Scientist: The target is a sulfurtransferase TusA family protein from Micrococcales: MSAETPAGTEPSATGERVLLDNRRIPCAVGLIKAARTIADLESGTVLEIWSRDRFAPMEIPIWAERDGHLATALGRRGRWPTGYYVFEVVKDALPG

The starting binder is an antibody Fv, numbered sequentially along each chain: VH: QVQLQQSGAEVKKPGESLKISCKGSGYSFTKYFIGWVRQMPGKGLEWMGIIYPKVSITRYSPSFQGQVTISADKSISTAYMQWSSLKASDTAMYYCARAKVEKGPKYHLPFGFALDIWGQGTMVTVSS VL: DIQMTQSPSTLSASVGDRVTITCRASQSDSYYIAWYQQKPGKAPKLLIYQASTLQSGVPSRFSGSESGTEFTLTISSLQPDDFATYYCQQNEAWISTFGQGTKLEIK

Structure prediction before any mutation:
């Protein structure tokens, strides 16, 4: 089974909140897209990330902390088998 | 020496605007969140919202969303709460508090916080 | 829609008693429970965070514990200085809720 990747949809710009839909790509590629997306945002902007990758709950917070962002896991949205994880990542908001 | 010094008591009429302040000293202001807590006379503590001054990210309790504005000026280590039009029901003690962010023992847990340093409170009285 | 139910509302006890105050969360275990003490006319003071970790400078007679959705604050030997109102607070990320408070009266 191949993870066919059209990159997640373009991030939605809604002022202080941007959506990155990574449901169709593996976490490693998704993190590259997240890093690219958040680099262009102002500090304090919220990046909402959707992922189906089972490793996202571990890898997204680790990446966010490394780059100085504050990640919050919002749990799963939807039902099996189409459910996905949701994360909020606030640019440059890691305290300390 | 770590403290939060709040602005003085206010007596206002309904419909007036108000901005109260909370100045941090003795610590690195941009390394911590500032939370706001309301206590109506004779009542318990109510969570209002939180700001991280470093990046000006603000989150409100649903009960207070649209009712107040939380802001900060990190250049003078000060957080603010504003009302555009006070109501008699806004009569209360308002506390600011420094929030220390806590990470859980596992990556997938969301962060939490505890309010480790509190201001002395600002009494706001709104009456005809 | 997080709710914290705190009990009892008022508690009378004598100096030297062991006192327990309880908060029940409406959802499963939360790691981020804090306990605060408030004396009349004063700001609250942090006692316990993460359910059981004692804040620096707080006397060791204070302790916290959790079991499922139930969280307790215990004072092992009540002192006159412990007359106050106690609040629990659950928080998770940006969301927070206080319990209703427990007024501890010393007989």

How does it sit?

Colleague: The structures and binding changes here are all computed, not measured. VH F33, VH F111 and VL W94 gather around target strand residue L70. VH F33, Y52, V55 and V101 meet the target's loop from D92 to P95, while VH Y107 rests on target helix residue I62.

Scientist: Evaluate VH F33L/Y107G with VL S30G: better binder, worse, or equivalent?

Colleague: Worse, by prediction. VH F33 lay against target L70 and P95, and VH Y107 against I62, while VL S30 had no steady partner. Losing the aromatic rings may cost packing, but the variant cannot be placed reliably.

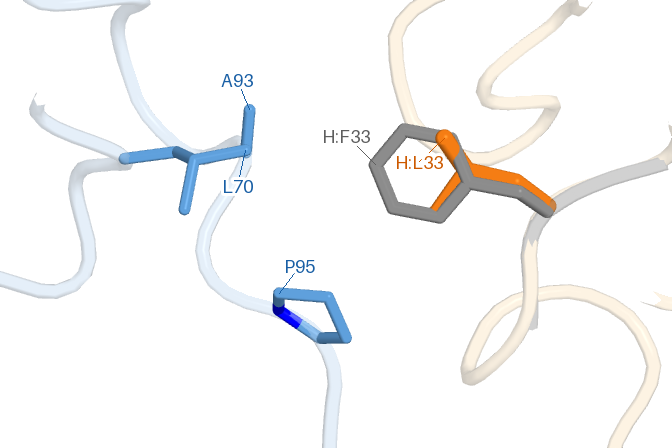
VH F33L overlaid on the earlier pose near target L70, A93 and P95, with the old side chain gray, the new orange and target residues blue. In every panel, a dashed line is a polar contact in that particular model; the discussion ignores those that don't recur across predictions.

Scientist: Does VH Y52D/P110K push affinity up or down?

Colleague: Down, in the model. VH Y52 leaned on target A93, and VH P110 grazed T72 and A73. Charges may suit these uncharged partners poorly, though the new contacts are uncertain.

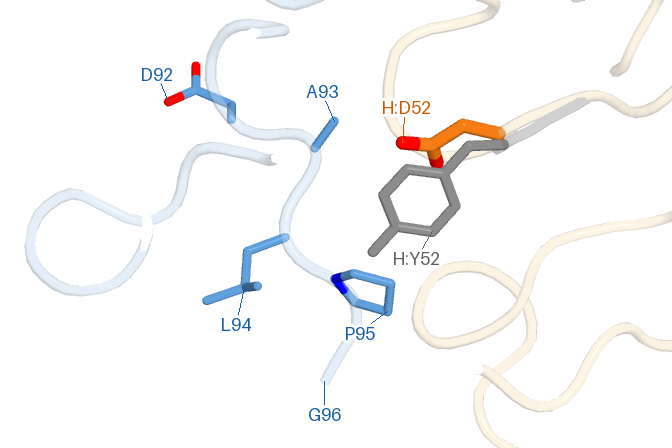
VH Y52D overlaid on the earlier pose, beside target D92 through G96.

Scientist: So if I introduce VH Y52W/K54E/F111Y, does binding go down?

Colleague: Yes, predicted binding drops. The rings facing target A93 and L70 grow, and VH 54, which brushed target D92 and L94, turns negative. Repulsion from D92 is conceivable, but no dependable pose supports blaming any one replacement.

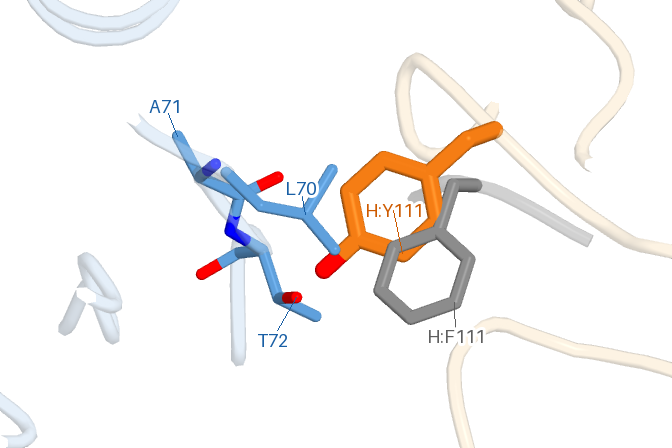
VH F111Y overlaid on the earlier pose, beside target L70, A71 and T72.

Scientist: Would you estimate that VH K31R/Y107G strengthens, weakens or preserves binding?

Colleague: Weakens, by this estimate. VH 31, previously skimming target P95 and G96, keeps its charge, while glycine removes the ring that met target I62. I suspect the glycine, but it is never tried alone and this variant's placement is unclear.

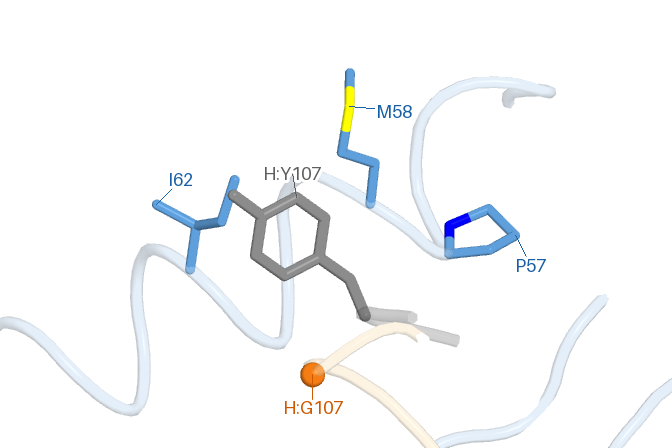
VH Y107G overlaid on the earlier pose, beside target P57, M58 and I62.

Scientist: Is binding preserved with VH Y107D/P110D?

Colleague: No, it's predicted to fall. Carboxylates replace side chains near target I62, T72 and A73, where shedding water could be costly. No trustworthy pose emerges, and the start remains the working design.

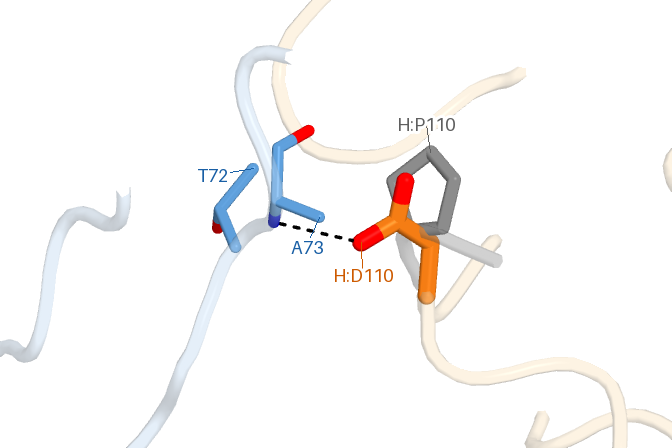
VH P110D beside target T72 and A73.

Scientist: Evaluate VH F33Y: better, worse, or equivalent?

Colleague: A better predicted binder. Phenylalanine touched target L70 and P95. Tyrosine keeps P95 and hydrogen-bonds to the backbone of A93, so its hydroxyl plausibly anchors that loop. The pose shifts, moving VH I57 from target V90 to G44 and A93. This becomes the working design.

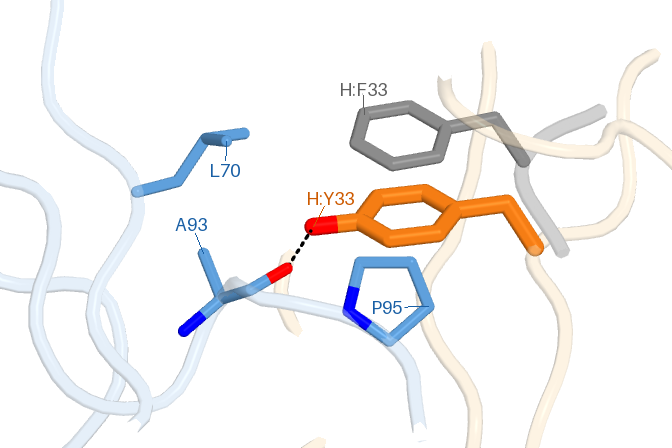
VH F33Y beside target L70, A93 and P95.

Scientist: I'd welcome your opinion on VH V55I/H108L/P110F: affinity up or down?

Colleague: Up, as computed. VH I55 keeps target S43 and D92 and adds A93. VH 108 trades a glancing contact with target A73 for equally light ones with P61 and I62, while VH 110 loses its faint touch on T72. As the pose shifts, unchanged VH L109 settles against target P57 and A73. Better hydrophobic seating may explain the gain, but the replacements share the credit and all carry forward.

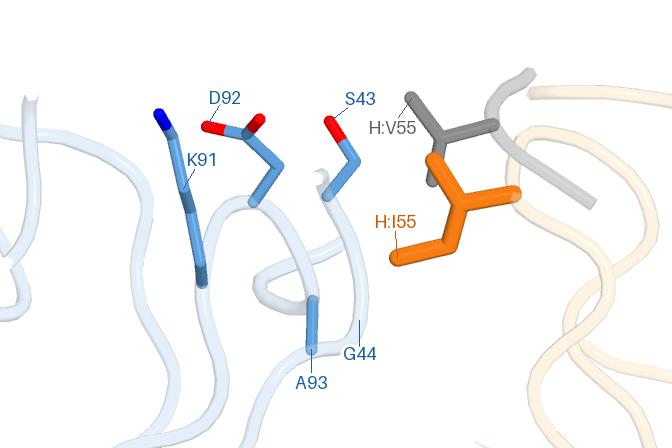
VH V55I beside target S43, G44, K91, D92 and A93.

Scientist: If I now introduce VH F111Y alone, does binding go down?

Colleague: Yes, it drops in the prediction. Tyrosine retains phenylalanine's contact with target L70, reaches L94 and hydrogen-bonds to E65, so the contacts don't explain the loss. Perhaps burying the hydroxyl costs more than the bond repays. Phenylalanine stays.

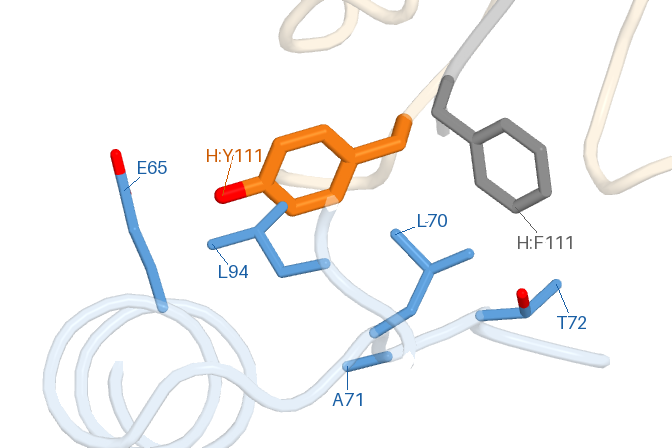
VH F111Y beside target E65, L70, A71, T72 and L94.

Scientist: Your best estimate for VH Y52I: does it strengthen, weaken or preserve binding?

Colleague: Weakens it greatly, by this estimate. Tyrosine lay against target A93 and P95, whereas isoleucine scarcely reaches A93. The branched side chain probably cannot reproduce that fit. In the shifted pose VH K31 and K54 gain loop contacts, apparently without compensating, so tyrosine stays.

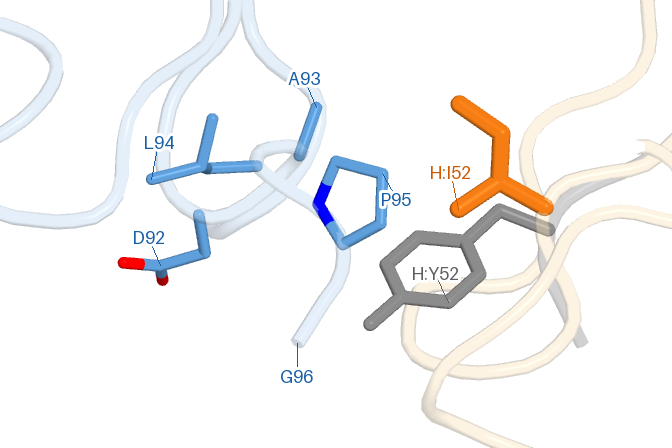
VH Y52I beside target D92 through G96.

Scientist: Is binding preserved in the VH Y33W/L108V variant?

Colleague: No, predicted binding is sharply reduced. Tryptophan still meets target P95 and bonds to A93's backbone, and it adds L70. Valine loses leucine's light touch on target P61 and I62, and the pose shifts. The bulkier ring or the shorter valine could be responsible, but this trial cannot separate them. Neither is kept.

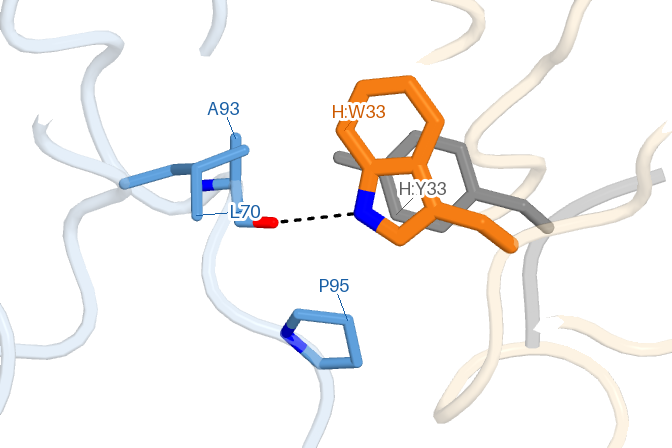
VH Y33W beside target L70, A93 and P95.

Scientist: Evaluate VH K31M/Y33M with VL I95L: better, worse, or equivalent?

Colleague: Far worse, by prediction, and without a reliable pose. VH K31 only grazed target P95 and G96, and VL I95 had no consistent contact. That makes VH Y33's lost ring and bond to target A93 the likeliest cause, though unproven. The working design stands.

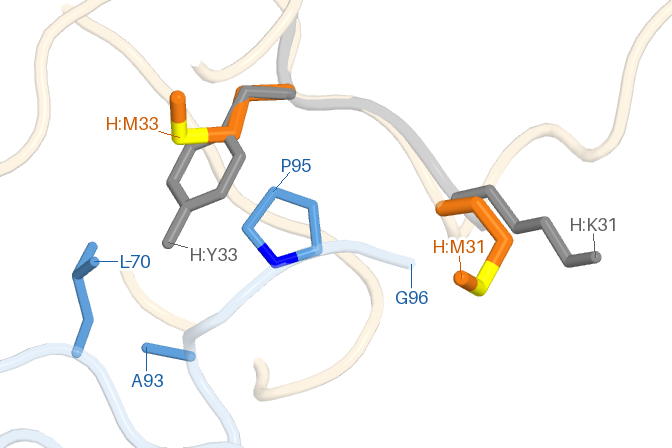
VH K31M/Y33M overlaid on the earlier pose, beside target L70, A93, P95 and G96.

Scientist: Does VH I57L with VL I95M move affinity up or down?

Colleague: Up, in the model. VH 57 switches from target G44 to V90, whose side chain may offer a better hydrophobic partner. VL 95 makes no steady contact before or after, but could act indirectly. Both join the working design.

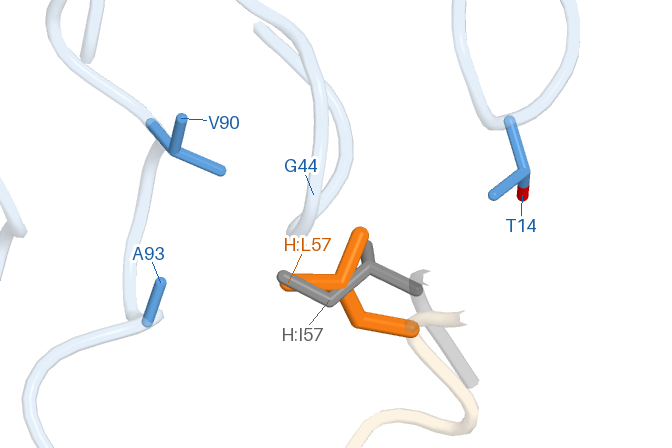
VH I57L beside target T14, G44, V90 and A93.

Scientist: So with VH K100I/F111I, does binding go down?

Colleague: No, it's predicted to go up. VH 100 has no lasting target contact either way, and VH 111 gives up target L70. Their neighbors gain, however: VH L109 meets target T72 and F87, and VH F110 takes up L70. The pair may let CDR-H3 settle more closely against the strands. Both carry forward.

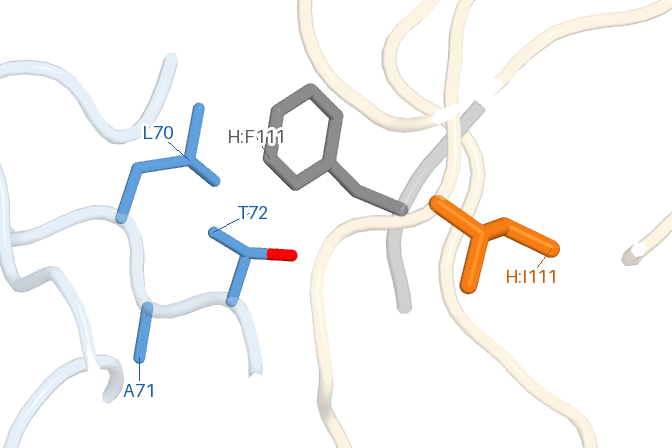
VH F111I beside target L70, A71 and T72.

Scientist: Would VH Y52N strengthen, weaken or preserve binding?

Colleague: Weaken, by this estimate. Tyrosine now lies along target A93, L94 and P95 and hydrogen-bonds to L94's backbone. Asparagine offers only a bond to A93's backbone, probably too little to replace the ring's packing. It isn't kept.

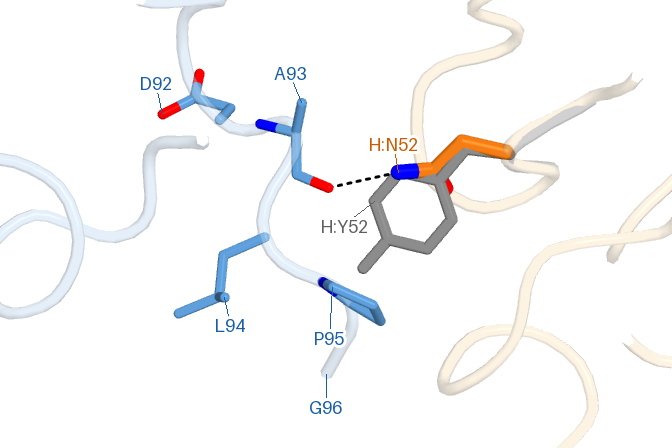
VH Y52N beside target D92 through G96.

Scientist: Is binding preserved with VH Y33F/Y52N/F110I?

Colleague: No, computed binding falls steeply. VH F33 regains target L70 but lacks the bond to A93, and VH N52 again forfeits the loop packing. VH I110 keeps target L70 and a backbone-to-backbone bond with A71, but loses phenylalanine's packing and backbone hydrogen bond to T72. These losses may add up, and none of the replacements is kept.

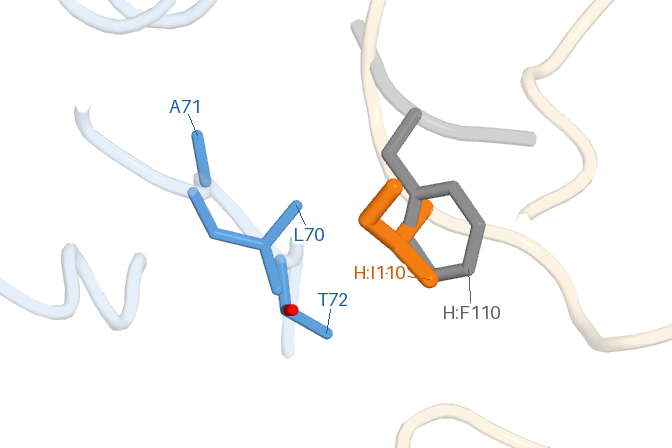
VH F110I beside target L70, A71 and T72.

Scientist: Which design comes out best overall?

Colleague: The one carrying VH F33Y/V55I/I57L/K100I/H108L/P110F/F111I and VL I95M. It has a confidently modelled interface and is predicted to bind far better than the start: VH: QVQLQQSGAEVKKPGESLKISCKGSGYSFTKYYIGWVRQMPGKGLEWMGIIYPKISLTRYSPSFQGQVTISADKSISTAYMQWSSLKASDTAMYYCARAIVEKGPKYLLFIGFALDIWGQGTMVTVSS VL: DIQMTQSPSTLSASVGDRVTITCRASQSDSYYIAWYQQKPGKAPKLLIYQASTLQSGVPSRFSGSESGTEFTLTISSLQPDDFATYYCQQNEAWMSTFGQGTKLEIK

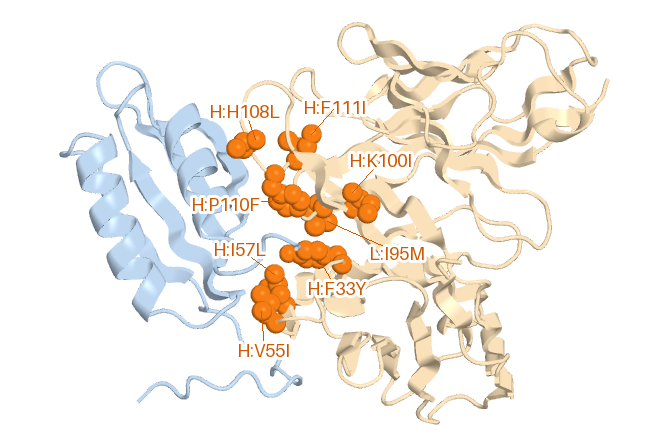
The final complex, with the target pale blue, the binder pale orange and side chains that differ from the start as orange spheres.

Scientist: What does this target want from a binder?

Colleague: The predictions favor tyrosines at VH 33 and 52, which combine ring packing with hydrogen bonds to the backbone of target A93 and L94. Single replacements support both choices.

With credit less separable, they favor aliphatic side chains at VH 55 and 57, against target S43, D92 and V90, and a hydrophobic CDR-H3. There, VH Y107 and L108 cover the target helix, VH L109 bridges helix and strands, and VH F110 lies along target L70 to T72. VH K103 adds a salt bridge to target E65, and VL W94 covers target L70 and V90.

They disfavor replacing either anchoring tyrosine or putting tyrosine at VH 111, along with combinations that strip the ring from VH 107 or put a charge at VH 110. Extra contacts alone do not ensure better predicted binding.